Reading a nanobody interface on a DUF2249 protein

The target is a bacterial DUF2249 domain-containing protein: MAFLDNRGLEPPEPMMRVLEALARLGPEEELEVLNDRRPLFLYPILEERGYVHETTENPDGTVRIRIRRRQG

The starting binder is a nanobody: QVQLQESGGGLVQAGGSLRLSCAASGNVDRFRFMGWYRQAPGKEREFVAGISSGGKTAYADSVKGRFTISRDNAKNTVYLQMNSLKPEDTAVYYCAVEATSLYDPKINELYWGQGTQVTVSS

The predicted pose of the binder on its target:
């Protein structure tokens, strides 16, 4: 499990940090990301690159995204 | 609520250049991130380039050094200058913009253009 806190950052920095972290992610590892808002431009990139993702919204309006490689 | 007017595609020989434009309008607080995705026949849509209102950019590795994204905030228009074009760049290019709701700053939506064909012949 890897974790990335992107709160307080402006685009495109949150997206680029996620993509960089995914390049280092092991094949069975999950990346958990904390963002100020839903990362709308990132979602299509994840899907194109073979990742599955799930977003949940926290009570304070921030979002948590869990990302892993599609297993098949 | 948001309208995107795309222009600038076409047919060009390998090594050539094209410039795409996408003008955004609508009743929104602001356009945050603007850019392009592309989709070649039989392939999934892929990110090409994007630019924030503050001028910060991101590029797919496949286009770095060849494509330049810019924007004119007064016109809410984003431009993609595509140089040194290769047949692999052949695709439909879709303008995408993230706009913030005028009524709730936590609400953002992604809007897509109709697509612009770019064909690069060898």
């Amino acid at each position: 499990m890897a974790f990335l806190d992107n709160r307080g950052l402006e685009p495109p920095e949150p997206m680029m940090r996620v993509l960089e972290a995914l390049a280092r992610l092991g094949p069975e590892e999950e990346l958990e990301v904390l963002n100020d808002r839903r990362p709308l431009f990132l979602y299509p990139i994840l899907e194109e690159r073979g990742y599955v993702h799930e977003t949940t919204e926290n009570p304070d309006g921030t979002v948590r995204i869990r990302i892993r490689r599609r297993q098949g | 609520q948001v309208q995107l007017q795309e222009s600038g595609g076409g047919l060009v020989q390998a090594g050539g250049s094209l410039r795409l434009s996408c003008a955004a309008s609508g009743n929104v607080d602001r356009f945050r991130f603007m850019g392009w995705y592309r989709q070649a026949p039989g392939k999934e849509r892929e990110f090409v380039a994007g630019i924030s209102s503050g001028g910060k950019t991101a590029y797919a590795d496949s286009v770095k050094g060849r494509f330049t994204i810019s924007r004119d905030n007064a016109k809410n228009t984003v431009y993609l200058q595509m140089n040194s074009l290769k047949p692999e760049d052949t695709a439909v290019y879709y303008c995408a913009v993230e706009a913030t709701s005028l009524y709730d700053p936590k609400i953002n939506e992604l809007y897509w253009g109709q697509g612009t064909q770019v064909t690069v012949s060898s």

The site includes the target's Pro11, Pro12, Met15 and Met16, a hydrophobic patch at Leu40, Phe41, Pro44 and Ile45, and the charged Arg37 and Glu48. All structures and binding outcomes here come from computation, and none has been measured. Each round modifies the template, meaning the best design so far, and is compared with it. Substituted residues are always the binder's, numbered sequentially along the chain rather than by an antibody scheme.

Round 1. Phe33 in CDR1 rests on target Pro11, Pro12 and Phe41, while Gly54 in CDR2 has no stable partner. What do Phe33→Leu and Gly54→Ser do? Prediction: The modelled interface improves, and this becomes the template. Leu33 keeps the same partners, and Ser54 hydrogen-bonds to target Glu10, which also gains bonds from binder Ser52 and Lys56. These polar contacts may help, though neither substitution is tested alone.

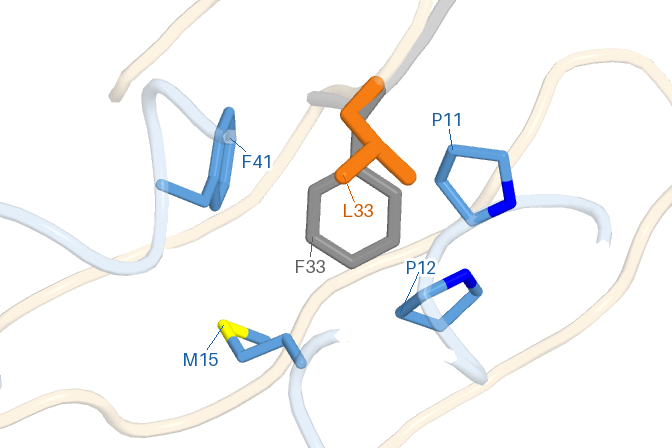
Phe33→Leu beside target Pro11, Pro12, Met15 and Phe41, with the old side chain gray, the new one orange and target residues blue. Each close-up shows one of several predicted models, with close polar atoms joined by dashes; the text counts only contacts that most of the models share.

Round 2. In CDR3, Glu98 touches target Leu40, and Leu110 lies against target Leu40 and Phe41. How do Glu98→Tyr and Leu110→Pro fare? Prediction: The pair is highly damaging, and the template stays. No reliable binding arrangement emerges, so one can only guess that tyrosine crowds the patch or proline distorts the loop.

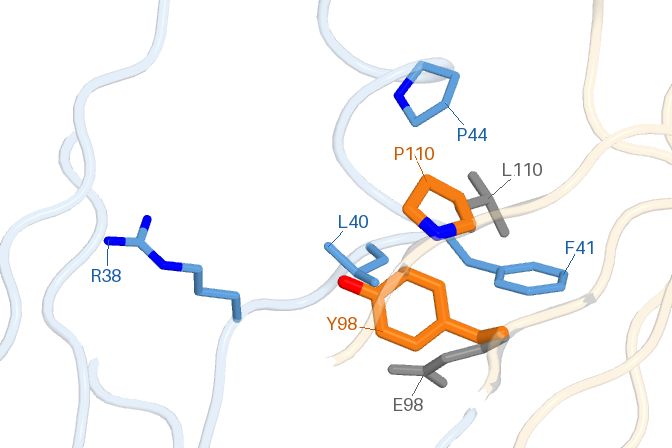
Glu98→Tyr and Leu110→Pro, overlaid on the earlier pose, near target Leu40 and Phe41.

Round 3. Ser52 in CDR2 hydrogen-bonds to target Glu10, and Leu110 covers target Leu40 and Phe41. What follows from Ser52→Ala and Leu110→Ile? Prediction: The variant comes out behind and is dropped. Ala52 trades the bond for contact with target Pro11, Ile110 keeps its partners, and binder Arg45 loses hold of target Glu48. The contacts do not single out a cause.

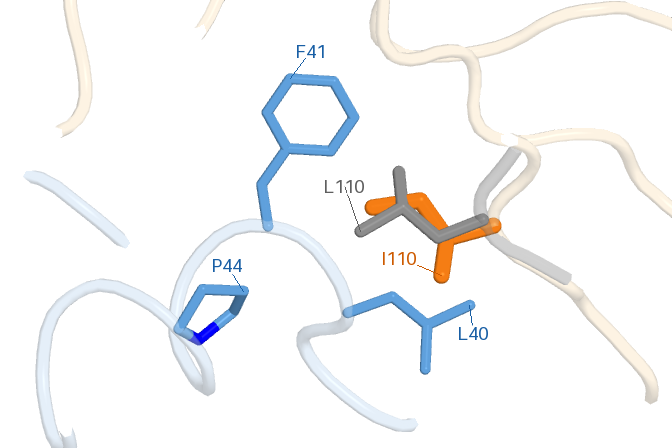
Leu110→Ile beside target Leu40, Phe41 and Pro44.

Round 4. Phe31 in CDR1 and Lys106 in CDR3 have no lasting target contacts, while Ser52 bonds to target Glu10. What of Phe31→Ile, Ser52→Gly and Lys106→Arg? Prediction: The trio is advantageous and is carried forward. Ile31 stays unengaged, Gly52 grazes target Pro11 and Pro12, and Arg106 brushes target Asp36, Arg37, Asp60 and Gly61. Binder Arg32 now reaches target Pro11, perhaps because glycine leaves room. The Ser52 bond appears dispensable.

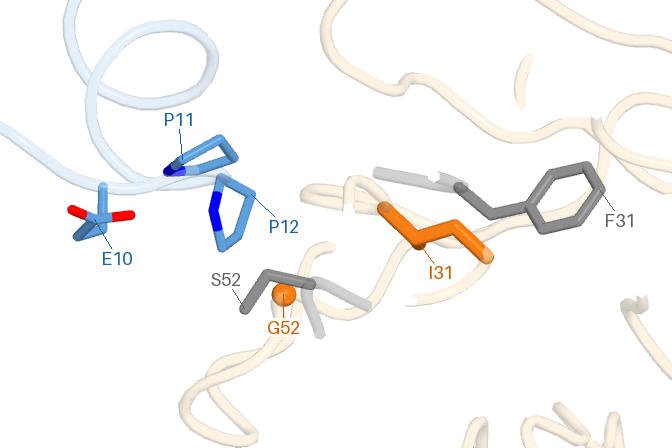
Ser52→Gly and Phe31→Ile, with target Glu10, Pro11 and Pro12.

Round 5. Gly52 skims target Pro11 and Pro12, Ala58 in CDR2 meets target Pro12 and Met16, and Ala96 in CDR3 meets target Phe41. How do Gly52→Val, Ala58→Val and Ala96→Ile compare? Prediction: They are inferior by the score and are not kept. The binder docks differently, with Val52 on target Pro44, Ile45 and Glu48, Val58 on target Leu40, Phe41 and Pro44, and Ile96 hardly reaching target Phe41. The original fit probably lacks space for all three branched side chains.

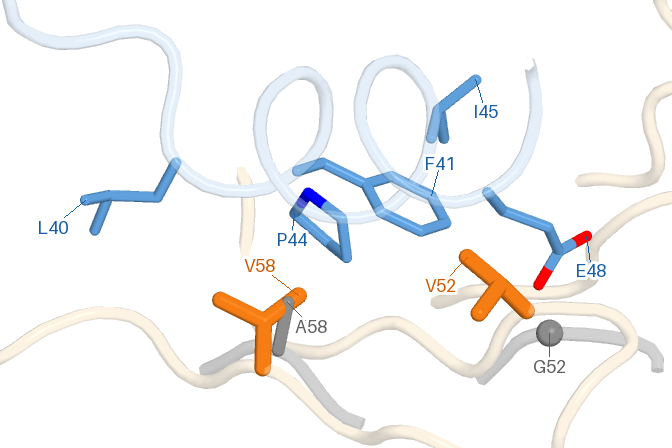
Ala58→Val and Gly52→Val, with the old binder overlaid on the new pose, near target Leu40, Phe41, Pro44, Ile45 and Glu48.

Round 6. Val28 in CDR1 has no regular partner, and Thr57 in CDR2 lightly touches target Pro12. What do Val28→Asp and Thr57→Ala bring? Prediction: This design comes out ahead and becomes the template. Asp28 makes no stable contact, Ala57 grazes target Pro12 and Met16, and binder Lys56 now leans on that methionine. A smaller residue at 57 may let CDR2 settle, though Asp28 could contribute indirectly.

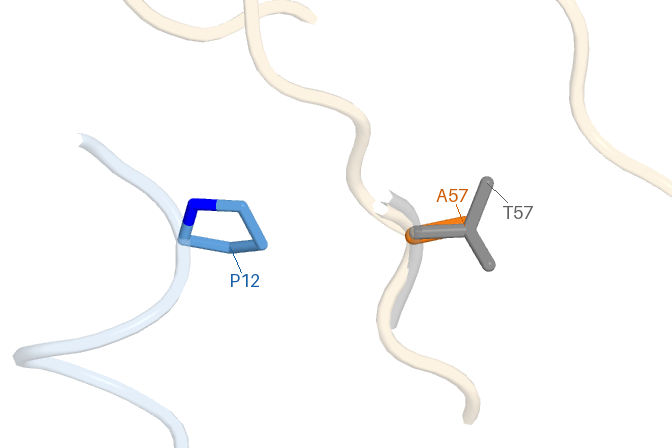
Thr57→Ala beside target Pro12.

Round 7. Leu33 contacts target Pro11, Pro12 and Phe41, Ala57 grazes target Pro12 and Met16, and Pro105 in CDR3 makes a backbone hydrogen bond to target Arg37. What happens with Leu33→Gln, Ala57→Tyr and Pro105→Ala? Prediction: The modelled interface deteriorates sharply, so the template stands. Ala105 keeps the bond, but Gln33 loses target Pro12, and both Tyr57 and binder Lys56 are out of contact with target Met16. A polar amide plausibly suits this nonpolar patch poorly.

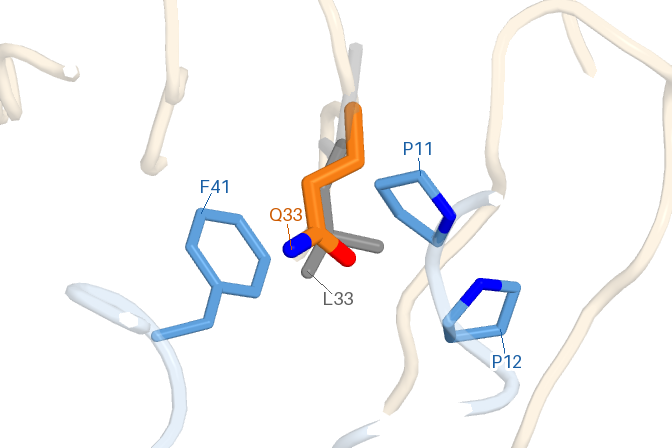
Leu33→Gln among target Pro11, Pro12 and Phe41.

Round 8. Arg32 in CDR1 forms a salt bridge with target Glu10 and touches target Pro11, though it lies near the like-charged target Arg37. Glu109 in CDR3 brushes target Leu40. Where do Arg32→Ile and Glu109→Asp lead? Prediction: The pair is damaging and is set aside. Asp109 still brushes target Leu40, while Ile32 contacts target Pro11 and Arg37 but cannot pair with a charge. Losing the bridge may outweigh relief from repulsion.

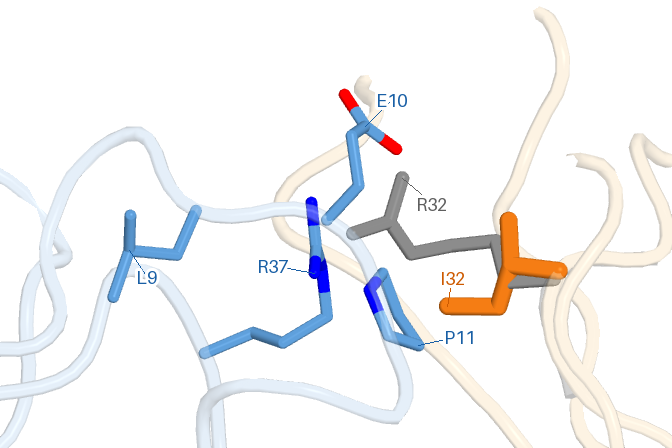
Arg32→Ile near target Glu10, Pro11 and Arg37.

Round 9. Arg106 skirts target Asp36, Arg37, Asp60 and Gly61, and Leu110 sits on target Leu40 and Phe41. How do Arg106→Tyr and Leu110→Tyr perform? Prediction: They fall far behind, leaving the template in place. The model finds no dependable pose. Position 110 may need leucine's particular shape, since proline and isoleucine also appear in losing variants, but none is isolated.

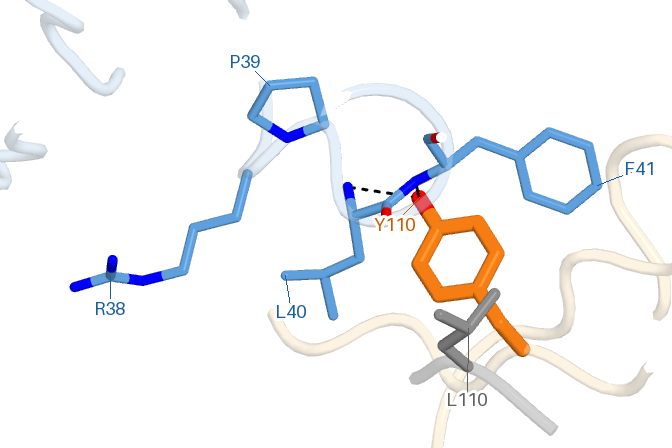
Leu110→Tyr beside target Arg38, Pro39, Leu40 and Phe41.

Round 10. Gly35 in CDR1 just reaches target Phe41. Asn108 in CDR3 rests against target Arg37 and Leu40 and hydrogen-bonds to the target's Arg38 backbone. What is the effect of Gly35→Val and Asn108→Glu? Prediction: The variant is far inferior by the score and is discarded. Val35 presses on target Phe41, and Glu108 forms a salt bridge with target Arg37. However, the backbone bond disappears, binder Phe47 leaves target Phe41, and binder Arg32 loses its bridge. Valine may wedge the surfaces apart.

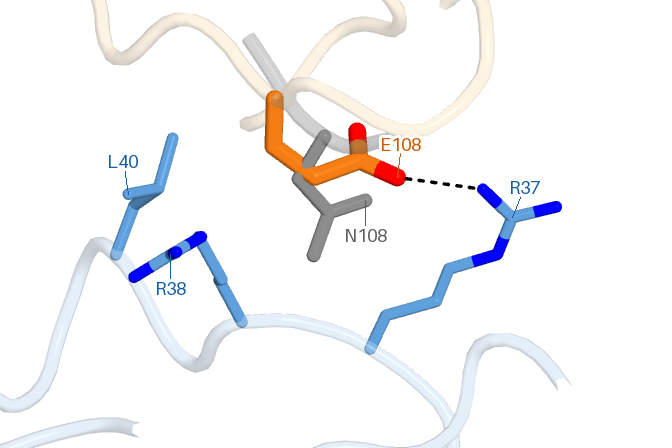
Asn108→Glu beside target Arg37, Arg38 and Leu40.

Round 11. Lys56 in CDR2 lies along target Pro12 and Met16 and forms a salt bridge with target Glu13, while Ala57 grazes the first two. What about Lys56→Ser and Ala57→Thr? Prediction: The modelled interface deteriorates, and neither is kept. Both new residues reach only target Pro12. Lysine probably serves twice, with its hydrocarbon stem against the methionine and its charge toward the glutamate.

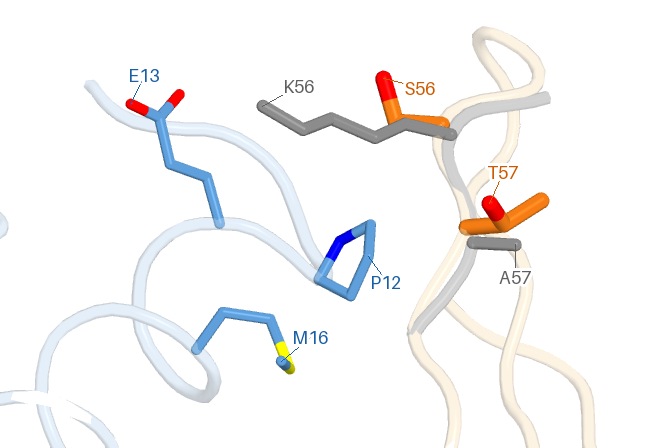
Lys56→Ser and Ala57→Thr near target Pro12, Glu13 and Met16.

Round 12. Pro105 bonds through its backbone to target Arg37, and Asn108 engages target Arg37, Arg38 and Leu40. How do Pro105→Ala and Asn108→Asp turn out? Prediction: They come out behind the template, which remains. Ala105 retains its bond. Asp108 gains a salt bridge to target Arg37 but gives up target Leu40 and the Arg38 backbone bond. Asparagine's amide can donate a hydrogen bond, which a charged carboxylate cannot, and that may matter more than charge pairing.

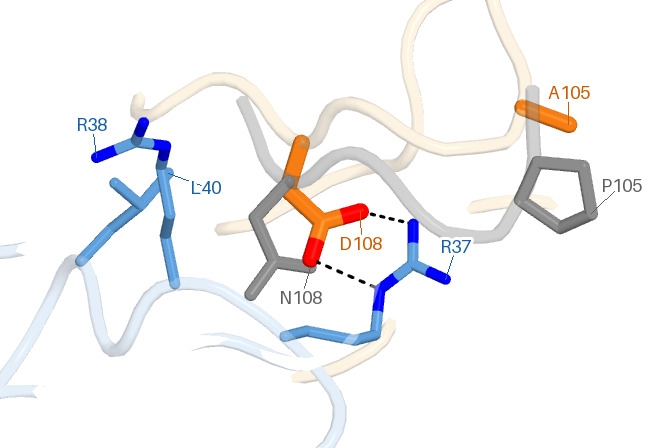
Asn108→Asp and Pro105→Ala near target Arg37, Arg38 and Leu40.

Round 13. Arg32 pairs with target Glu10, Lys56 with target Glu13, and the Pro105 backbone with target Arg37. What results from Arg32→Tyr, Lys56→Val and Pro105→Tyr? Prediction: The set is severely damaging and is rejected. Tyr32 only skims target Pro11 and Arg37, Val56 keeps just target Pro12, and Tyr105 hardly meets target Arg37. Removing these polar links together likely loosens all three loops.

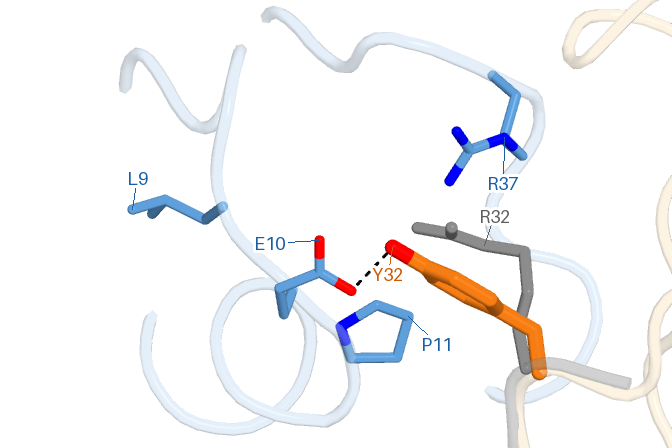
Arg32→Tyr near target Glu10, Pro11 and Arg37.

Round 14. Arg32 bridges to target Glu10 and touches target Pro11, while Leu33 spans target Pro11, Pro12 and Phe41. How do Arg32→Lys and Leu33→Ile rank? Prediction: They are much inferior by the score, and the template holds. Lys32 makes no salt bridge and only grazes target Pro11, which Ile33 loses altogether. Reach and branching seem to matter even when charge and hydrophobicity are preserved.

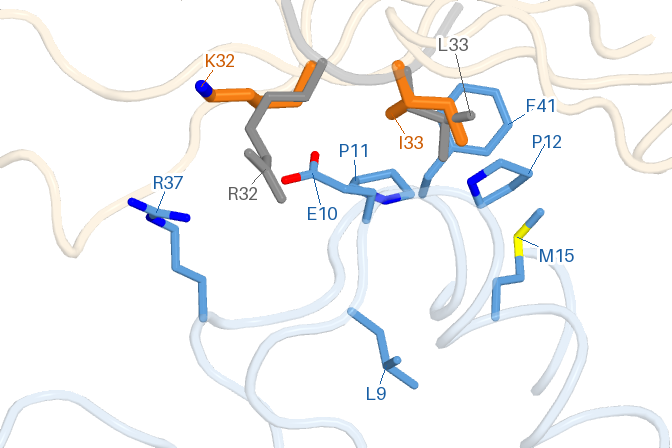
Leu33→Ile and Arg32→Lys near target Glu10, Pro11, Pro12 and Phe41.

Round 15. Glu98 hydrogen-bonds to the backbone of target Leu40 and Phe41, and Asn108 to that of target Arg38. What do Glu98→Phe and Asn108→Leu do? Prediction: The variant lands far behind and is not retained. It yields no trustworthy pose. Neither new side chain can hydrogen-bond, so the target's backbone may be left without polar partners.

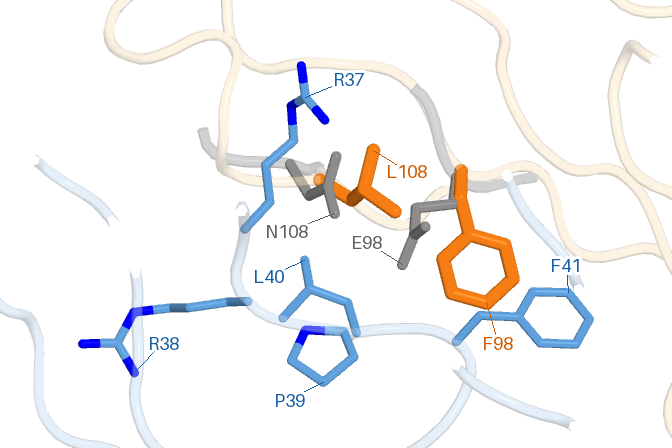
Glu98→Phe and Asn108→Leu, overlaid on the earlier pose, near target Arg37, Arg38, Leu40 and Phe41.

Round 16. Gly35 sits at the fringe of target Phe41, and Arg106 lightly contacts target Asp36, Arg37, Asp60 and Gly61. What comes of Gly35→Ile and Arg106→Gly? Prediction: The pair is highly damaging, so the template is unchanged. The model cannot place the binder with confidence. Crowding at 35 would fit the valine result too, although glycine at 106 could also slacken CDR3.

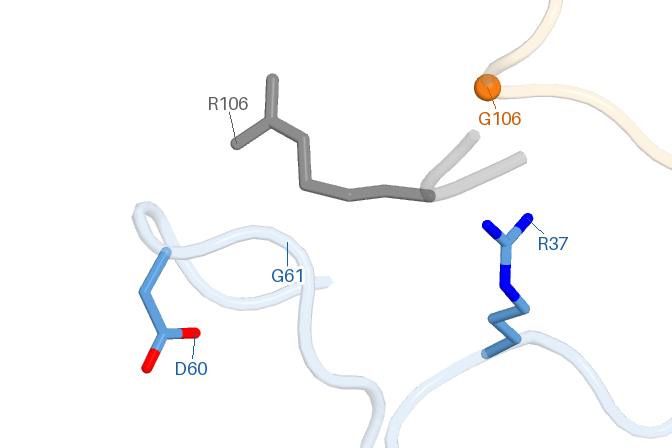
Arg106→Gly near target Arg37, Asp60 and Gly61.

Round 17. Ile31 and CDR3's Tyr103 have no persistent partners, while Asn108 touches target Arg37 and Leu40 and bonds to the target's Arg38 backbone. How do Ile31→Phe, Tyr103→Arg and Asn108→Val fare? Prediction: The modelled interface deteriorates, and the variant is dropped. Phe31 and Arg103 remain unengaged. Val108 touches all three target residues but cannot make the hydrogen bond, a plausible cost shared with the acidic replacements.

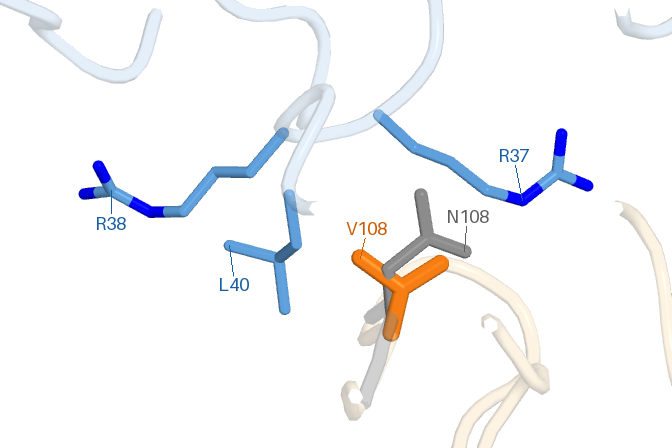
Asn108→Val beside target Arg37, Arg38 and Leu40.

Round 18. Leu33 meets target Pro11, Pro12 and Phe41, Ala57 grazes target Pro12 and Met16, and Thr100 in CDR3 rests on target Arg37. What follows from Leu33→Phe, Ala57→Gly and Thr100→Ala? Prediction: This design comes out far behind and is not adopted. Phe33 adds target Met15, but Gly57 loses target Met16, Ala100 disengages, and binder Arg32 leaves target Glu10 and Pro11. The larger ring may displace that neighbouring arginine, though the other substitutions could share the blame.

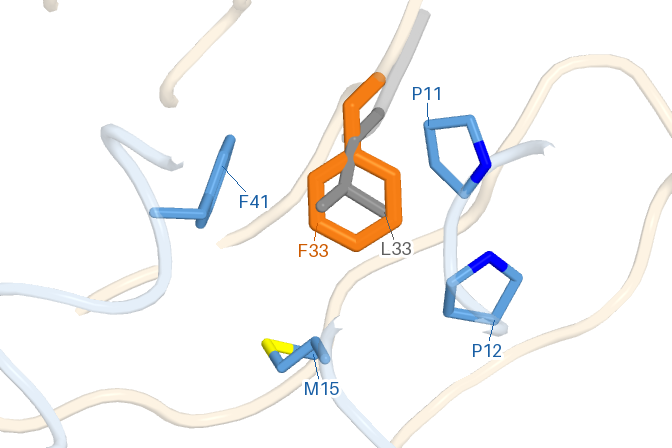
Leu33→Phe among target Pro11, Pro12, Met15 and Phe41.

The best design overall is the round 6 template, which carries Val28→Asp, Phe31→Ile, Phe33→Leu, Ser52→Gly, Gly54→Ser, Thr57→Ala and Lys106→Arg. It is predicted to be far superior to the start, with a confidently modelled interface.

Its sequence is: QVQLQESGGGLVQAGGSLRLSCAASGNDDRIRLMGWYRQAPGKEREFVAGIGSSGKAAYADSVKGRFTISRDNAKNTVYLQMNSLKPEDTAVYYCAVEATSLYDPRINELYWGQGTQVTVSS

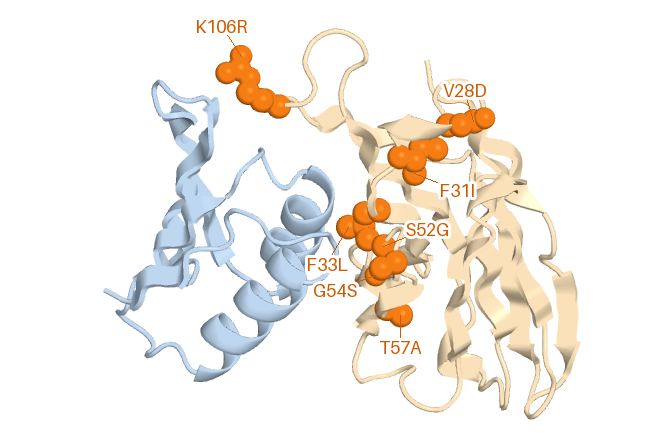
The final complex, with the target pale blue, the binder pale orange and side chains that differ from the start as orange spheres.

For this target, the predictions favor a close-fitting, largely hydrophobic cover over its Phe41, supplied by binder Leu33, Tyr37, Phe47, Ala96 and Leu110. Leu33 also covers the target's Pro11 and Pro12, and Leu110 its Leu40. Around that core, they favor long basic side chains, binder Arg32 and Lys56, for target Glu10 and Glu13. They also favor hydrogen bonds from binder Tyr37, Glu98 and Asn108 to the target backbone at Arg38, Leu40 and Phe41, with binder Thr100 and Pro105 against target Arg37.

The predictions disfavor added bulk at binder positions 35, 52, 58 and 96, aromatics at 98, replacing leucine at 33 or 110, and trading Asn108's backbone bond for a salt bridge or more nonpolar contact. Because every round combines substitutions, these single-position preferences remain inferences.